The target is a hydrocarbon binding protein from Lactobacillaceae, possibly just one domain of it. Its binding site combines helix residues, part of a sheet and several loops, and offers both oily and polar side chains.

Target sequence: MKKNFYNQVLSHSTGTTLGSELLRDVLIPSLVGNNEDIMYWAGKLLARKLLLATDNDLRLFFEYAGWGTLTHIKSKKEEHTFELSGEPVKVRFDATEKPDFQLEAGFIAETFQLHNNLTTEAKVEKIDSKKPLVTLTITIDSHAPVQTEASSIEPFSMIEFDKVQSTQTTDE

The starting design is a 69-residue minibinder that meets this site with two helices and the loop between them.

Starting sequence: NKELEKRLKELKKEYEKTVKELVEVSAKNGGISFDEEKWSKEDLERQASLRARMYALRRQIAEVEELLQ

Predicted starting complex, target first:
Amino acid sequence: MKKNFYNQVLSHSTGTTLGSELLRDVLIPSLVGNNEDIMYWAGKLLARKLLLATDNDLRLFFEYAGWGTLTHIKSKKEEHTFELSGEPVKVRFDATEKPDFQLEAGFIAETFQLHNNLTTEAKVEKIDSKKPLVTLTITIDSHAPVQTEASSIEPFSMIEFDKVQSTQTTDE
Amino acid sequence: NKELEKRLKELKKEYEKTVKELVEVSAKNGGISFDEEKWSKEDLERQASLRARMYALRRQIAEVEELLQ
């Protein structure tokens, strides 16, 4: 947390930014320390509880959650490069000395693991606080199938939610 | 209950078959369907169908397991 935390967060146009940022970058680190493994695992836990229906729902989830703009940059067979950017990422760099992105990495990794049943890990490859930009590498191991637990949780489609909203406001 | 246990075994077998097929189509194409130009339309439709069946089977298994508690 920086000395100008309030000024950086409150300059955002929405009141919910303070609520999310104080939890993410002040309260949680104060309770659990700066333990990257805990935060990565917490991201995986969120993905299991907030099951997304498709890969394309992931980008939209990041926008709705206020985590930033998640962009797929390139794929090699097993490695997939993503970038995280946008106003929410800028706010975190402006308000917090060393913001971590392990929660996001764990969420992405577990989401793809659940979708494919292939062992998946994510790594924060590079943090550029000046652009600002976070580069993530997701590895999906085509030779390491994984059995997921049975669950009554229904997958949620943010894409289908948006379609219903558009249909209700247009000619149906 | 022997009928519920038989149903659970059948559901788990169907689930394992569905997961294996999903792993095959995902591994063939890299596991991420954002880059749809690399995936054939047939493989995209098959992945979507297999995911839907996998989620339905996971729910049915969980329901039967709860009844057997």
């Amino acid at each position: 947390m920086k000395k100008n935390f309030y000024n950086q967060v409150l300059s955002h146009s929405t009141g919910t930014t303070l609520g999310s940022e104080l939890l993410r970058d002040v309260l949680i680190p104060s309770l659990v320390g700066n333990n990257e493994d805990i935060m990565y695992w917490a991201g995986k836990l969120l993905a299991r509880k907030l099951l997304l229906a498709t890969d394309n729902d992931l980008r939209l989830f990041f926008e709705y959650a206020g985590w930033g703009t998640l962009t797929h940059i390139k794929s090699k067979k097993e490695e997939h490069t993503f970038e995280l950017s946008g106003e929410p990422v800028k706010v975190r760099f402006d308000a917090t000395e060393k913001p971590d992105f392990q929660l996001e990495a764990g969420f992405i990794a577990e989401t793809f693991q659940l979708h494919n049943n292939l062992t998946t890990e994510a790594k924060v490859e590079k943090i550029d606080s000046k652009k600002p930009l976070v580069t993530l590498t997701i590895t999906i191991d085509s030779h390491a199938p994984v059995q997921t637990e049975a669950s009554s949780i229904e997958p949620f489609s943010m894409i289908e939610f948006d379609k219903v909203q558009s249909t209700q406001t247009t000619d149906e | 209950n022997k009928e519920l246990e038989k149903r659970l075994k059948e559901l788990k077998k169907e689930y394992e078959k569905t997961v294996k097929e999903l792993v095959e189509v995902s591994a063939k194409n890299g596991g991420i369907s954002f880059d749809e130009e690399k995936w054939s339309k047939e493989d995209l439709e098959r992945q979507a169908s297999l995911r839907a069946r996998m989620y339905a089977l996971r729910r049915q298994i969980a329901e039967v397991e709860e009844l057997l508690q």

All structures and outcomes here are computed, so every verdict on binding is a prediction, not a measurement. Each swap is made in the binder, on the best design so far, and judged against it.

What does A62D do? Binder A62, in helix 2, rests against target A150 and S151.

Result: Predicted binding is about the same. The aspartate hydrogen-bonds to target S152, but contacts fade elsewhere, including binder R51's salt bridge to target D55. A62 stays.

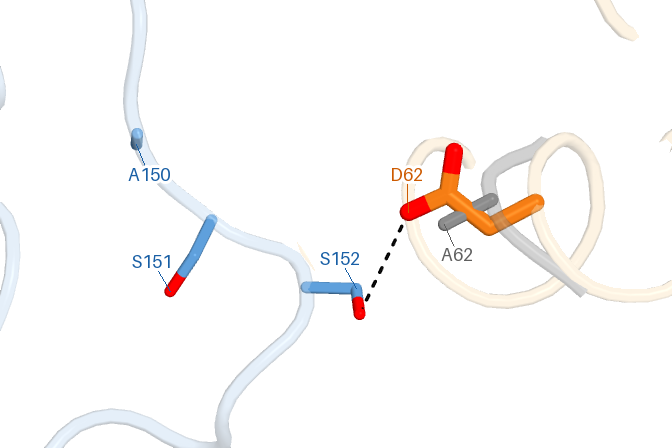
A62D near target A150, S151 and S152, with the old side chain gray, the new one orange and target residues blue. In every panel, a dashed line is a polar contact in that particular model; the text goes by what most predictions agree on, which may be fewer bonds.

How does V23A fare? This helix 1 valine touches target N117 and L118.

Result: The design is neither a better nor a poorer predicted binder. Alanine still reaches target L118, so the extra bulk seems dispensable here. V23 is retained.

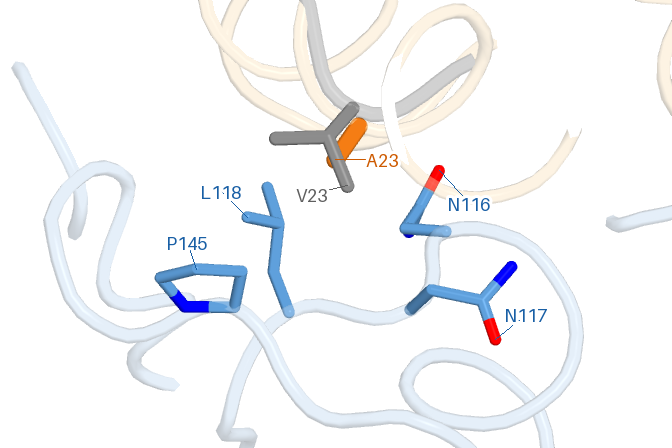
V23A with target N117, L118 and P145.

What about M54K? The methionine, in helix 2, only grazes target L114 and N117.

Result: This is a far better predicted binder, and it becomes the best design so far. Lysine hydrogen-bonds to the target's L114 backbone and to N117. Its amine probably satisfies polar groups that methionine could not.

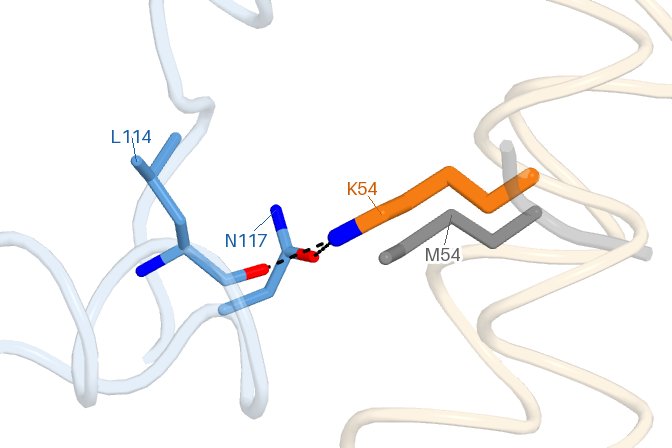
M54K with target L114 and N117.

What happens with R59Q? Binder R59, in helix 2, lies along target S152, I153 and E154.

Result: The prediction hardly moves, and R59 stays. Glutamine keeps only the I153 contact, while binder R58 gains a salt bridge to target E149, which may offset the loss.

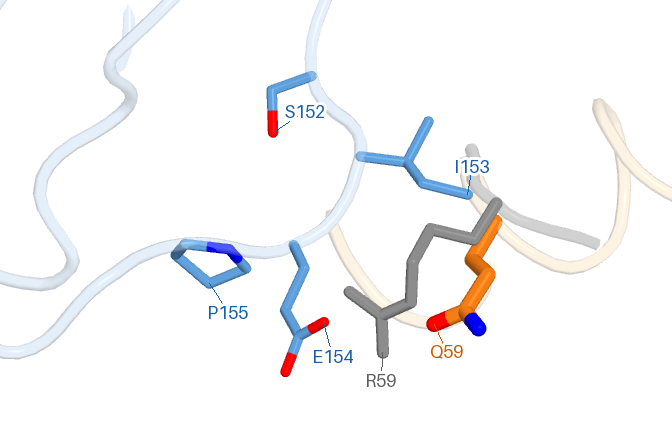
R59Q with target S152, I153 and E154.

And R58H, next door? This arginine leans on target A150 and S152.

Result: It is a poorer predicted binder and is dropped. Histidine touches target E149 and A150 but misses S152. The longer, flexible arginine may follow this loop more easily.

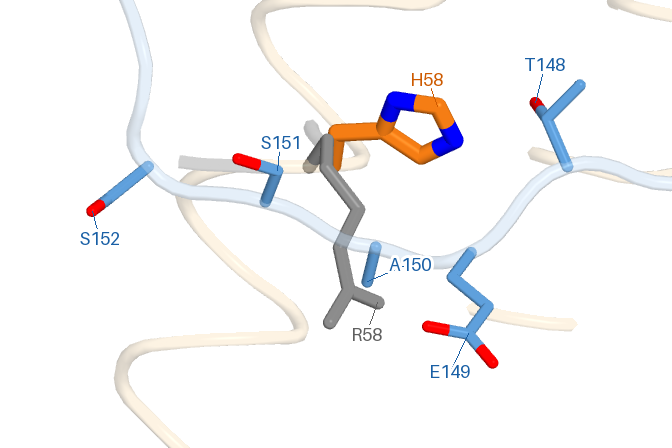
R58H with target E149, A150 and S152.

How does A27Q play out? Binder A27, in helix 1, sits against target L118 and S142.

Result: The swap gives a far poorer predicted binder, so A27 stays. Glutamine hydrogen-bonds to the target's S142 backbone but loses L118, and binder Q47 loses its bond to target N116. The larger side chain may disturb how the binder seats.

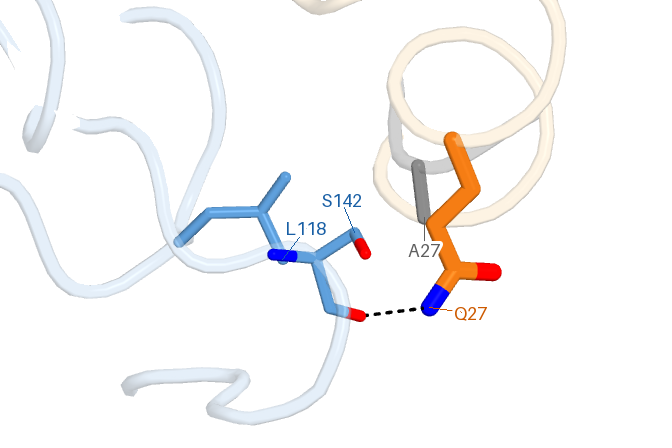
A27Q with target L118 and S142.

What comes of Y55S? This helix 2 tyrosine contacts target L51 and P155 and hydrogen-bonds to the target's L114 backbone.

Result: A poorer predicted binder emerges and is set aside. Serine keeps only P155, probably because it is too small to cover the oily patch.

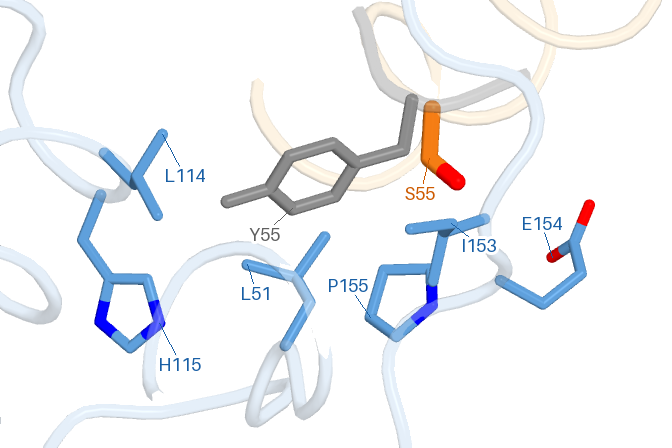
Y55S with target L51, L114 and P155.

Where does L22E lead? The leucine, in helix 1, lies against target N116.

Result: This design is a poorer predicted binder, so L22 remains. Glutamate only brushes target H115, and binder S26 loses its hydrogen bond to target N116. Leucine may help hold that polar contact in place.

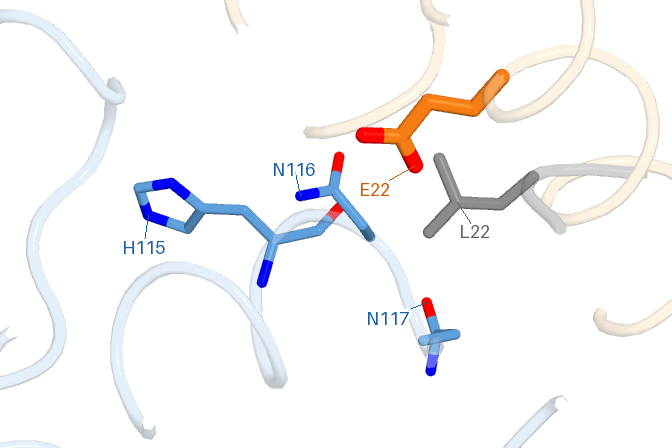
L22E with target H115, N116 and N117.

What does Y55F change? Again, the binder's tyrosine touches target L51 and P155 and bonds to the L114 backbone.

Result: Phenylalanine makes a better predicted binder and joins K54 in the best design so far. The hydrogen bond goes, but the ring keeps target L51 and P155 and adds H115. Aromatic packing appears to matter more than the hydroxyl.

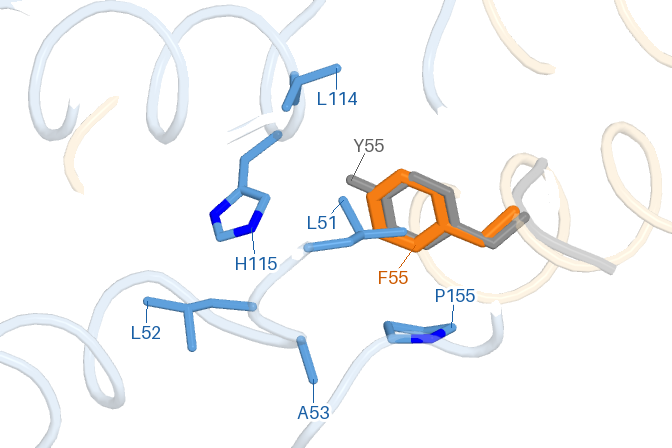
Y55F with target L51, L114, H115 and P155.

How about A27I? The binder's alanine still nestles against target L118 and S142.

Result: It is a poorer predicted binder and is not kept. Isoleucine touches the same residues, but binder L22 loses target N116. With both a polar and an oily replacement faring worse, size is the likely problem.

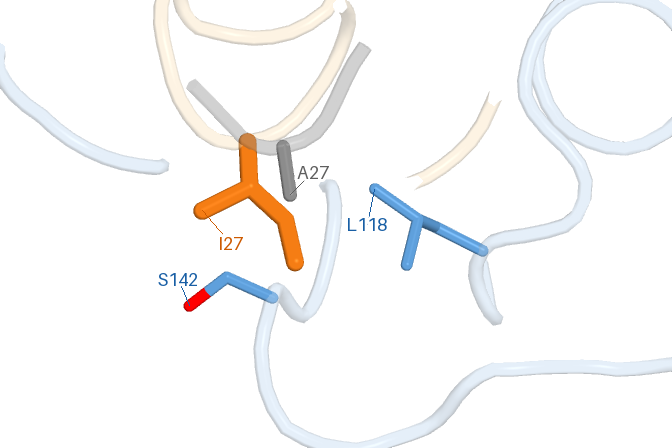
A27I with target L118 and S142.

What is the effect of A48D? This helix 2 alanine has no lasting contact with the target.

Result: The design is a comparable predicted binder, and A48 stays. Aspartate makes no steady contact either, which probably explains the indifference.

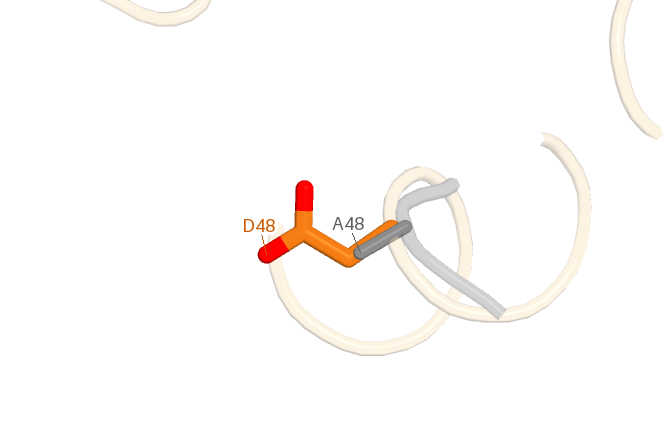
A48D, with no target residue close enough to draw.

What happens with I32S? This isoleucine, in the binder's loop, sits among target H80, F82, F112 and I140.

Result: The outcome is a far poorer predicted binder, and the swap is discarded. Serine only skims target D55, F112 and I140. It seems too short to fill the pocket or bond with its rim.

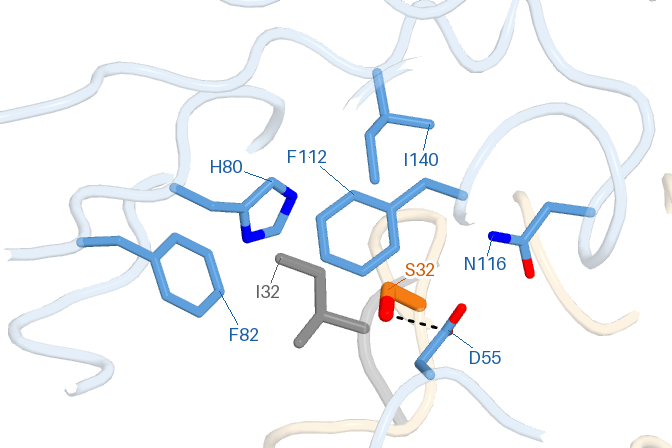
I32S with target H80, F82, F112 and I140.

How does F55M turn out? The binder's phenylalanine covers target L51, H115 and P155.

Result: Methionine yields a far poorer predicted binder, so F55 stays. Like serine, it holds only target P155. Being oily is apparently not enough, and the patch seems to suit a flat ring.

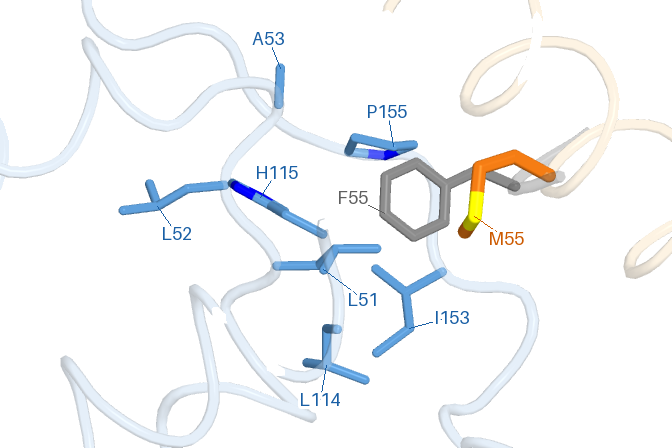
F55M with target L51, H115 and P155.

What about S26N? This helix 1 serine touches and hydrogen-bonds to target N116.

Result: The design is a far poorer predicted binder and is dropped. Asparagine keeps those contacts and adds a bond to the target's N116 backbone, though binder L22 loses its touch on N116. Crowding is possible, but the contacts do not explain so large a fall.

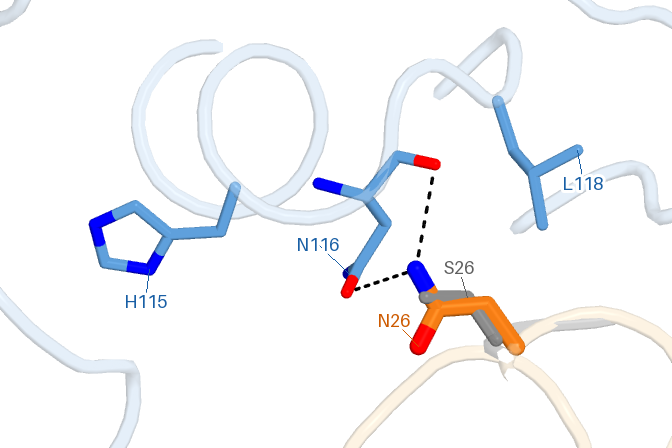
S26N with target H115, N116 and L118.

What does I32N bring? The loop isoleucine is still lodged among target H80, F82, F112 and I140.

Result: This is a better predicted binder and takes over as the best design so far. Asparagine gives up target F82 and I140, but still touches H80 and F112 and hydrogen-bonds to H72, S75 and H80. Unlike serine, it seems long enough to engage the pocket's polar rim.

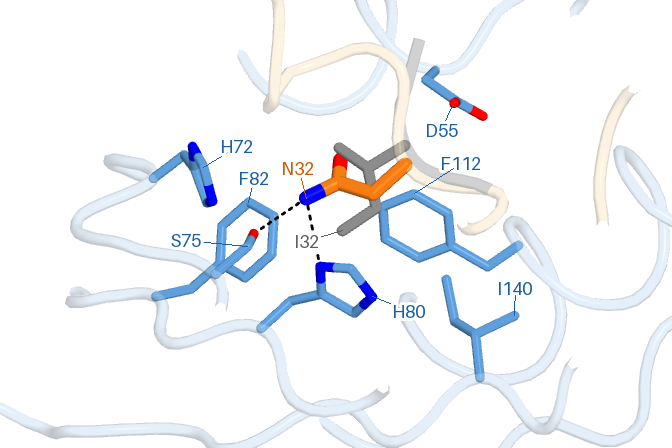
I32N with target H72, S75, H80 and F112.

How does G31I fare? This loop glycine hydrogen-bonds through its backbone to target N116.

Result: The swap makes a far poorer predicted binder, so G31 stays. Isoleucine reaches target I140, but the backbone bond disappears, as does binder N32's bond to target H72. The loop may need a shape that glycine adopts more easily.

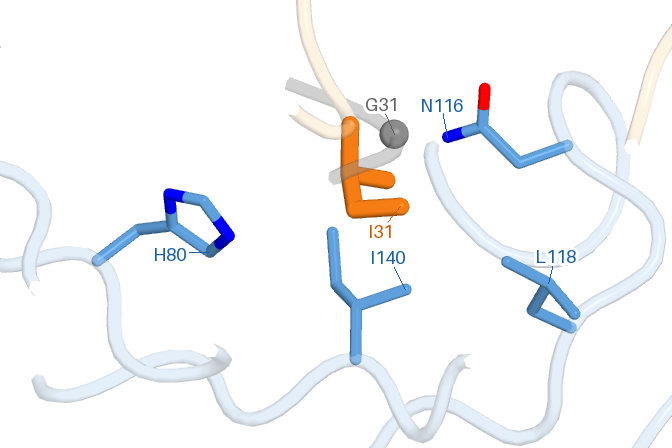
G31I with target N116, L118 and I140.

The best design overall carries I32N + M54K + Y55F. It is a far better predicted binder than the start, and its interface is modelled with confidence.

Final sequence: NKELEKRLKELKKEYEKTVKELVEVSAKNGGNSFDEEKWSKEDLERQASLRARKFALRRQIAEVEELLQ

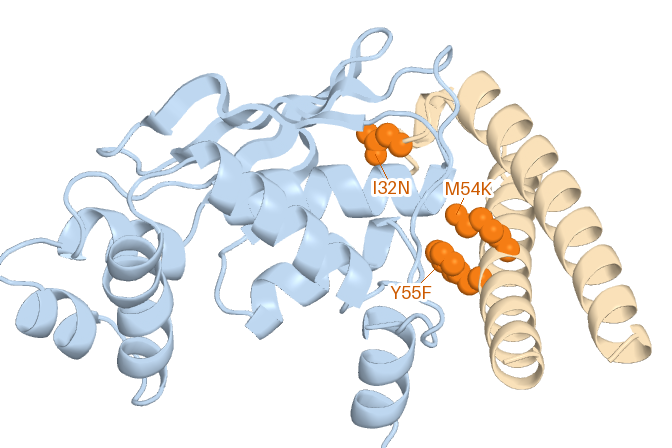
The final complex, with the target pale blue, the binder pale orange and the changed side chains as orange spheres.

So what does this target want? On helix 2, the predictions favor lysine at binder position 54, bonding to target L114 and N117, and an aromatic ring at 55, preferably phenylalanine, over target L51, H115 and P155. Arginine is preferred to histidine at 58.

In the binder's loop, they favor glycine at 31 and asparagine at 32, where it reaches target H72, S75 and H80. Binder S33 bonds to target D55 and binder F34 lies against target F82 and F112, though neither was varied. On helix 1, the preference is for leucine at 22 and serine at 26, both meeting target N116, and a small alanine at 27. Binder positions 23, 48, 59 and 62 tolerate the swaps tried.

The predictions argue against extra bulk at binder positions 26, 27 and 31, glutamate at 22, serine at 32 and loss of the ring at 55. An added hydrogen bond is no guarantee of better predicted binding: it seems to help only when the side chain also fits its space.